# Fitting a minibinder to the helices of FliE

The target is FliE, a flagellar hook-basal body protein from Proteinivoraceae. Its binding site runs along helices where greasy side chains sit beside acids, bases and amides. A binder has to cover the nonpolar surface without stranding the polar groups.

Target sequence: MIERIGANLNLTQRQGTTTNNKGFGYYLQNALKEVNRLEKEADNLTKKLAAGENVDLHDVMIATEKANIALQLTVQVRNKAVEAYNEIMRMQV

Starting binder: MSKKIKKPIRAILIGLDDDIIQVAEKIVKIFDRLAKKIAELIKELPEEEKERLLPKLEIVRKAKKQAVDSYRSSKEILKKAKEEAKND

Nothing here has been made or tested, so all structures and binding effects are predictions. Each mutant of the 88-residue binder is compared with the reference, the best design up to that point.

## The polar patch around FliE's Asp43

The M1T and R33D mutant is expected to reduce affinity. Binder residue 1 has no steady contact either way, but Arg33 forms a salt bridge with target Asp43 and a hydrogen bond with Thr46. Asp33 loses both and brings a like charge toward Asp43, which probably explains the decline.

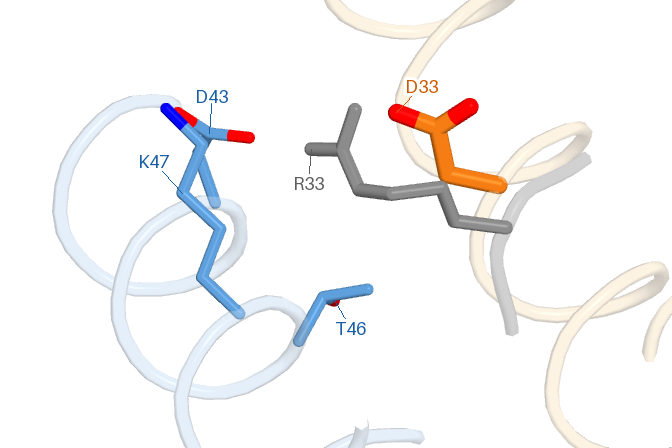
R33D beside target Asp43, Thr46 and Lys47, with the old side chain gray, the new one orange and target residues blue. Here and below, any dashes link polar atoms that lie close in one sampled model; the text goes by what most predictions agree on, which may be fewer bonds.

With R10K, F31H, R33I and L34R, the modelled interaction gets far weaker. No reliable pose emerges, so the new contacts are unknown. In the reference, Phe31 rests on target Thr64 and Asn68, and Leu34 on Val60 and Met61. Polar replacements plausibly disrupt that packing, though no change is isolated.

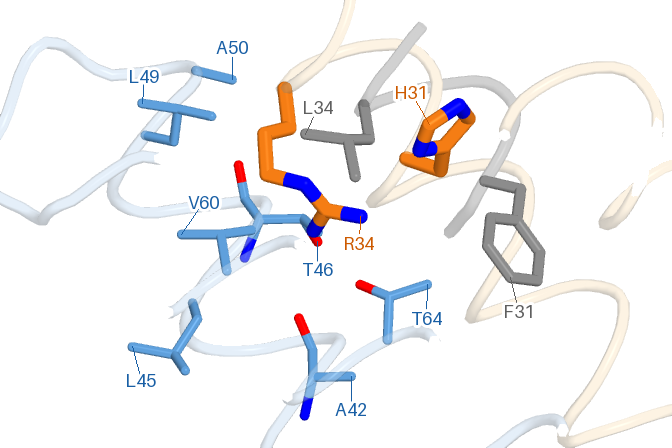
L34R and F31H overlaid on the reference pose, near target Thr46, Leu49, Val60 and Thr64.

Combining I30T with E84D is predicted to boost binding, and this mutant becomes the reference. Ile30 lies against target Glu39 and Asp43; threonine hydrogen-bonds to both while still touching Ala42. A hydroxyl seems suited to these acids, although Asp84, which grazes target Tyr85 and Met89, may contribute.

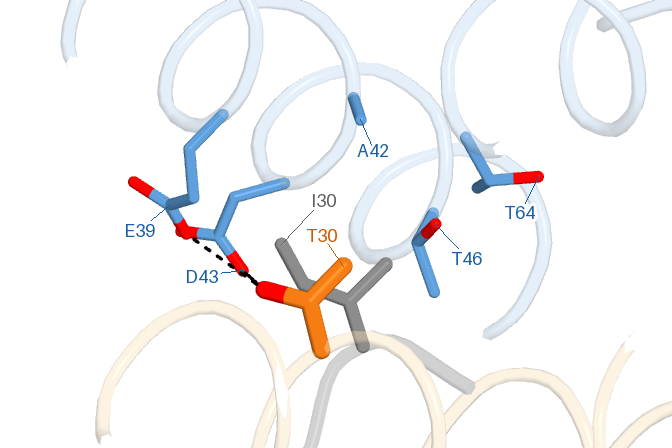
I30T among target Glu39, Ala42, Asp43, Thr46 and Thr64.

## FliE's C-terminal region and the far end of the site

S2D ranks better and is carried forward. The binder's Ser2 hydrogen-bonds to target Gln92, whereas Asp2 only brushes Gln92 and Val93. These contacts do not explain the gain.

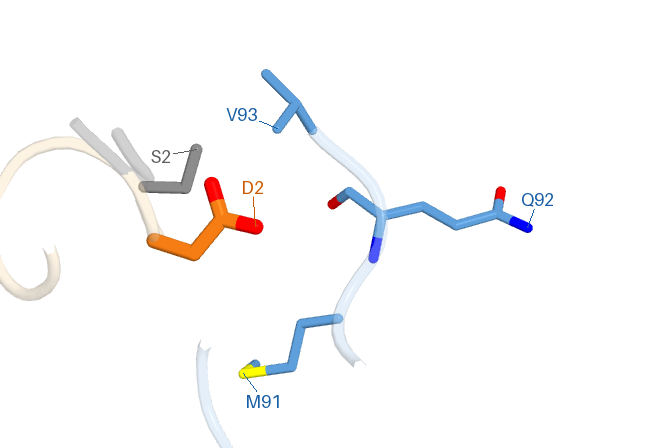
S2D near target Met91, Gln92 and Val93.

Together, I12V, L13E, R33I and V60I are expected to reduce affinity sharply, and the model finds no dependable pose. Binder Leu13 normally sits against target Ala81, Val82 and Tyr85, a poor place to bury a carboxylate. That is a likely cause, though Arg33's salt bridge is removed too.

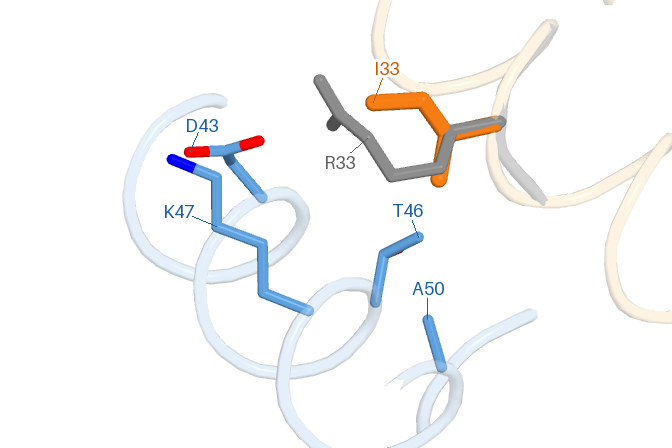
R33I near target Asp43, Thr46, Lys47 and Ala50.

The mutant carrying L13A, I38V, L53F and K56R ranks far worse. Ala13 no longer reaches leucine's nonpolar patch, barely meeting target Arg78 instead. At the other end, Val38 keeps target Leu57, Arg56 keeps Met61 but loses Leu57, and Phe53 makes no steady contact. Position 13 is again a suspect.

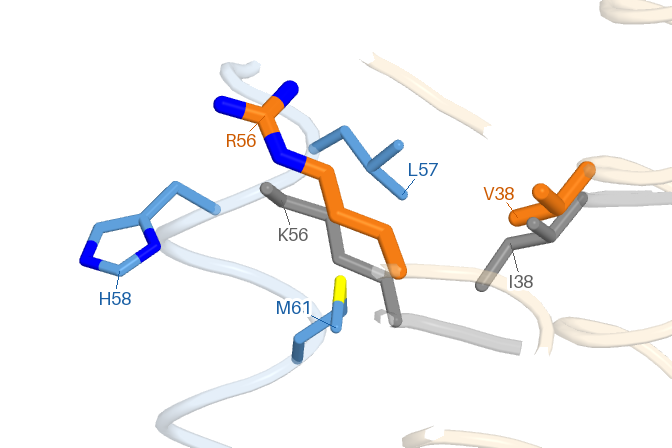
K56R and I38V beside target Leu57, His58 and Met61.

For I9F, D17T, D19Q and R33L, the modelled interaction gets stronger, and all four changes enter the reference. Where Ile9 touches only target Tyr85, the larger Phe9 also reaches Asn21, Ala81, Ala84 and Ile88. Gln19 adds a hydrogen bond to target Gln29, and Leu33 lies across Thr46, Lys47 and Ala50. The salt bridges to target Arg78 and Asp43 disappear with Asp17 and Arg33. Broader packing may outweigh them, but the credit cannot be divided.

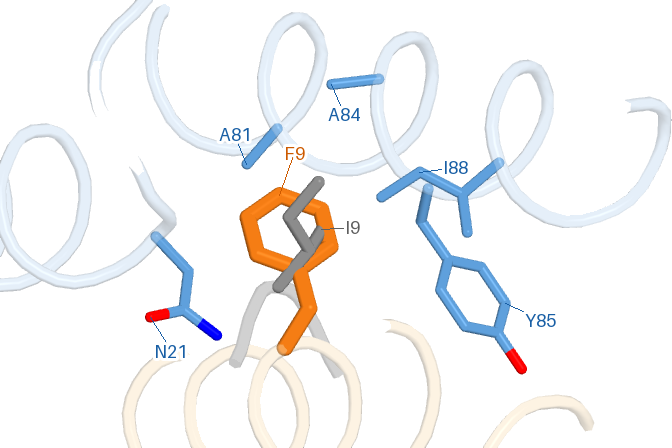
I9F among target Asn21, Ala81, Ala84, Tyr85 and Ile88.

## The middle of the interface

I12H, T17D, I20D and A63H are predicted to diminish binding greatly. Both aspartates form salt bridges with target Arg78, but Asp20 also lies against Leu32 and loses isoleucine's contact with Thr74. His12 loosens its hold on target Asn21, while His63 meets Glu65. Stripping water from a charge beside leucine may cost more than the bridges repay.

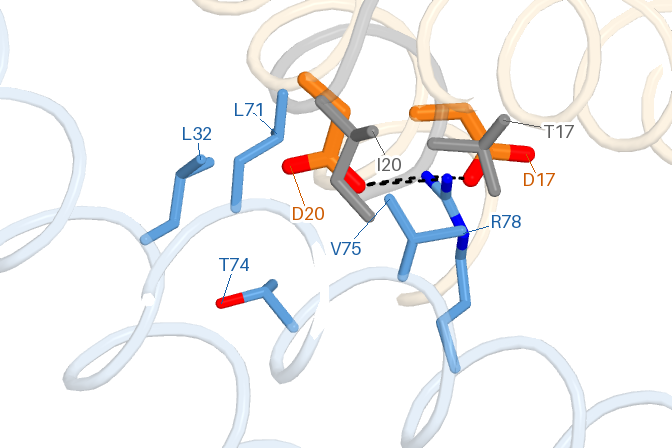
I20D and T17D near target Leu32, Thr74, Val75 and Arg78.

The combination of K6F, R10L, I27R and L33H ranks worse. Arg27 gains a salt bridge with target Glu39 and a hydrogen bond to the backbone of Thr64, and Phe6 adds contact with Tyr85. However, Leu10 cannot keep arginine's hydrogen bond to Tyr85, and His33 gives up most of leucine's packing. Those losses, or a charge beside target Leu71, could be responsible.

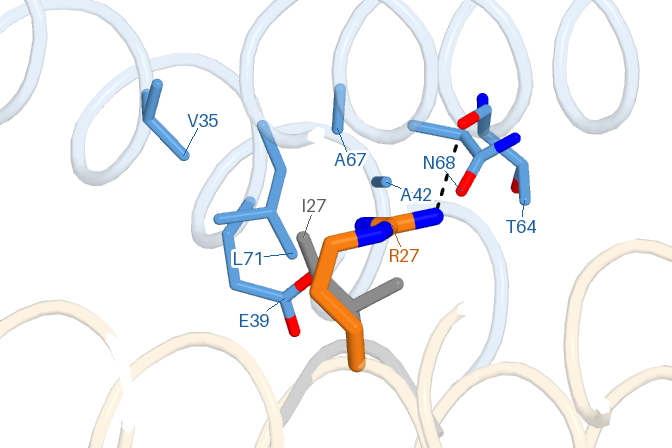
I27R near target Glu39, Thr64, Ala67 and Leu71.

A24G with A63L is expected to reduce affinity. On the binder's second helix, Leu63 gains contact with target Thr64, Glu65 and Asn68. On the first, Gly24 nearly loses alanine's contact with target Leu71. Glycine tends to destabilize helices, though leucine may also fit its polar neighbors poorly.

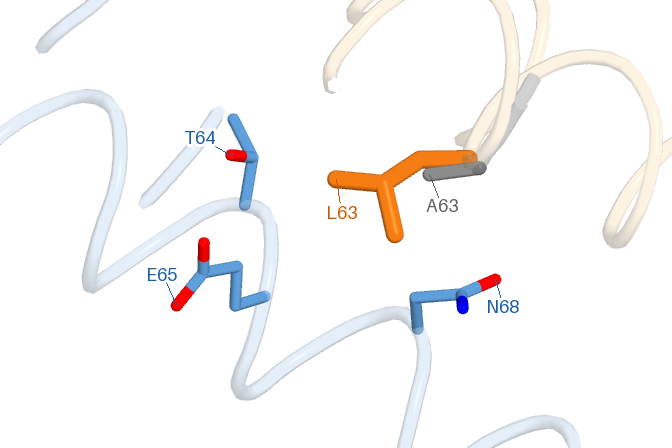
A63L beside target Thr64, Glu65 and Asn68.

## Around FliE's Leu28

L16A leaves predicted binding about the same, so the reference stays. Alanine keeps target Leu28 but loses Gln29, while binder Ile12 and Ile20 pick up Gly25 and Val75. These neighbors may compensate for the shorter side chain.

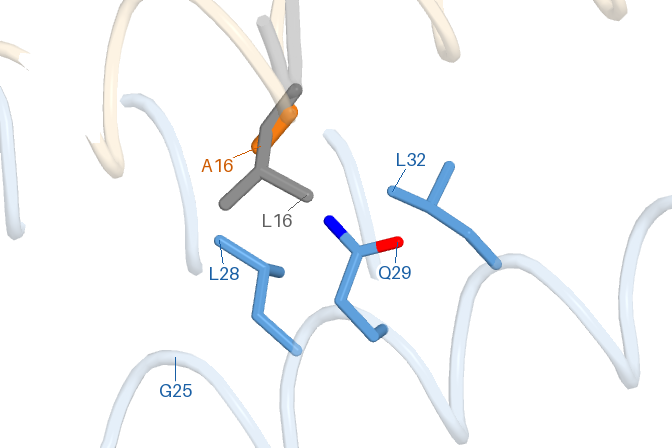
L16A near target Gly25, Leu28, Gln29 and Leu32.

Pairing L16A with K56D also ranks level with the reference. Ala16 behaves as before, and Asp56 touches target Met61 just as lysine does. The sign of the charge there appears to matter little.

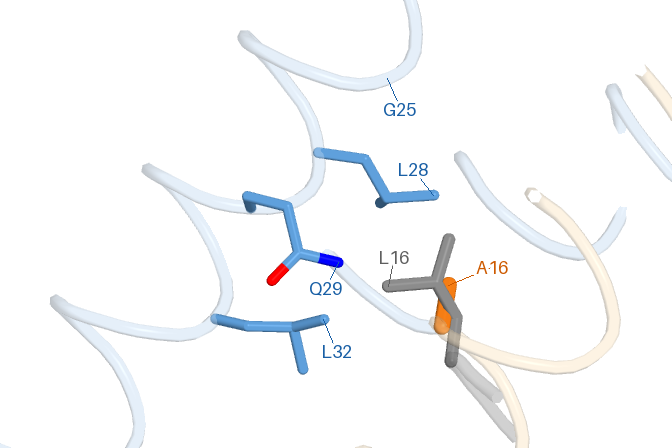
L16A, from the mutant with K56D, near target Leu28 and Gln29.

With M1R, L16V, Q66I and S73T, the modelled interaction holds steady. Val16 keeps target Leu28 and trades Gln29 for Leu32. Ile66 swaps a hydrogen bond to target Asn68 for packing on Gln72, and neither Arg1 nor Thr73 has a lasting contact. The exchanges seem to balance.

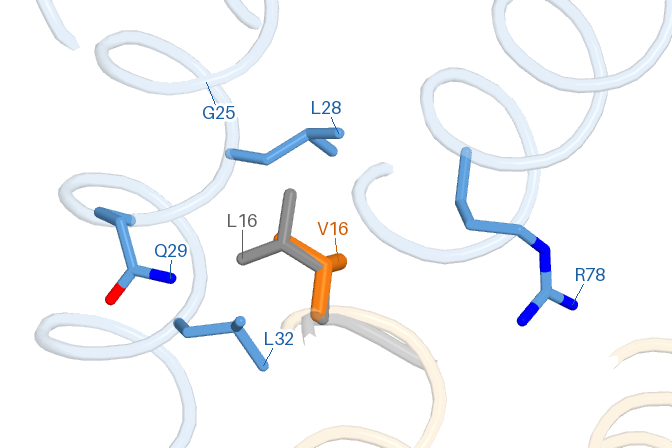
L16V near target Leu28, Gln29, Leu32 and Arg78.

## FliE's Leu71 and the outlying contacts

I27T and K80M are expected to have little effect on affinity. Thr27 keeps target Leu71 but lets go of Glu39 and Ala67, while binder Ile59 gains Glu65. Position 80 makes no steady contact with either side chain.

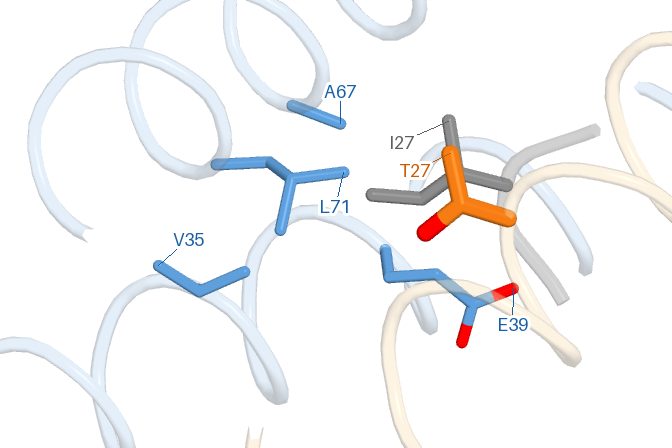
I27T, from the mutant with K80M, near target Glu39, Ala67 and Leu71.

I27T alone likewise ranks about the same, with the same shifts in contact. K80M therefore seems to hide no penalty, and a smaller branched residue touching target Leu71 apparently suffices.

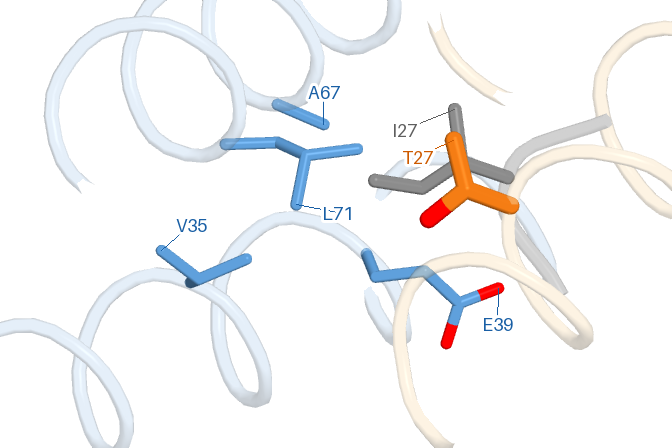
I27T near target Val35, Glu39, Ala67 and Leu71.

The reversion D2S makes no clear difference to predicted binding. Asp2 has no steady contact in this reference; serine skims target Ile88 and Met91, and binder Lys6 gains a hydrogen bond to Gln92. The earlier benefit of S2D looks small or dependent on context.

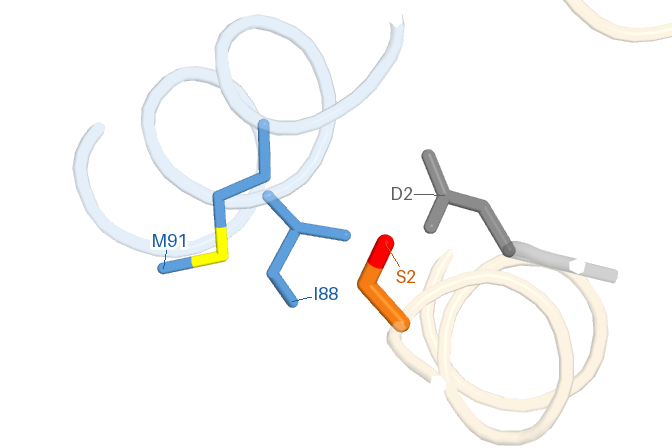
D2S near target Ile88 and Met91, with the reference binder overlaid on the mutant's pose.

T30I, L33R, P55K and K56Y together rank alongside the reference. Ile30 exchanges its hydrogen bond to target Asp43 for wider packing, while Arg33 regains the salt bridge to that acid. Tyr56 adds target Leu57 to its Met61 contact, and position 55 stays clear of FliE. Either binder position 30 or 33 can apparently supply a partner for Asp43.

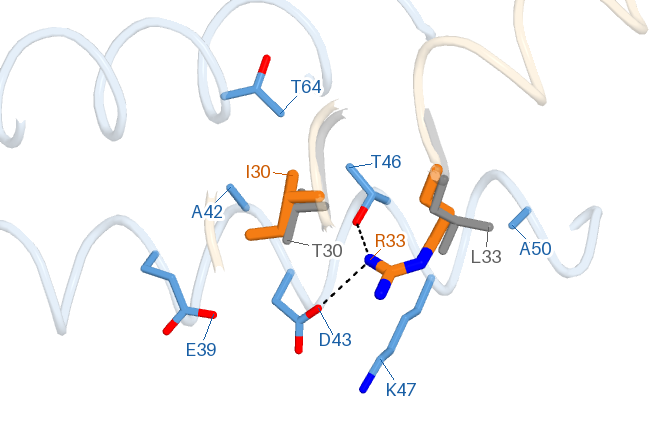
T30I and L33R near target Glu39, Asp43, Thr46, Lys47 and Ala50.

## What FliE asks of a binder

The best design carries S2D, I9F, D17T, D19Q, I30T, R33L and E84D. It ranks far better than the start, with a confidently predicted interface.

Final binder: MDKKIKKPFRAILIGLTDQIIQVAEKIVKTFDLLAKKIAELIKELPEEEKERLLPKLEIVRKAKKQAVDSYRSSKEILKKAKEDAKND

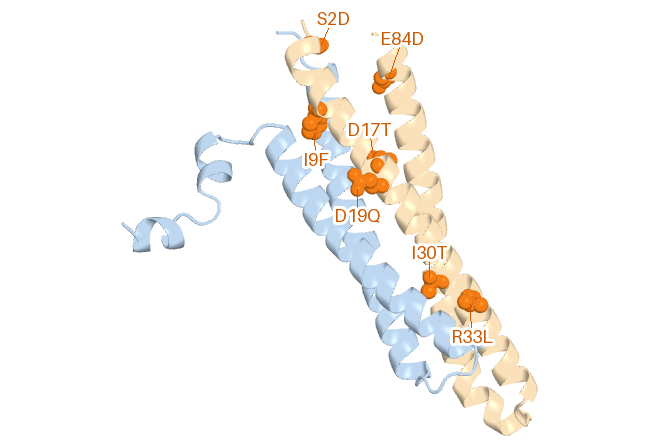
The final complex, with FliE pale blue, the binder pale orange and changed side chains as orange spheres.

The predictions favor a long nonpolar stripe on the binder's first helix. It runs from an aromatic Phe9 and aliphatic Leu13 near target Tyr85, through Ile20 at Leu32 and Ala24 at Leu71, to Phe31 and Leu34 around Thr64. Most of the evidence comes from grouped changes, so these preferences are inferred.

Hydrogen-bonding side chains line the stripe: binder Arg10 meets target Tyr85, Gln19 meets Gln29, and Thr30 meets Asp43. Position 33 works as leucine, or as arginine alongside Ile30. Positions 16 and 27 accept smaller uncharged residues, and position 56 tolerates varied chemistry.

The models argue against acids at binder positions 13, 20 and 33, against shrinking 13 or 24, and against polar replacements at 31 and 34. They favor preserving nonpolar packing over adding salt bridges at its expense.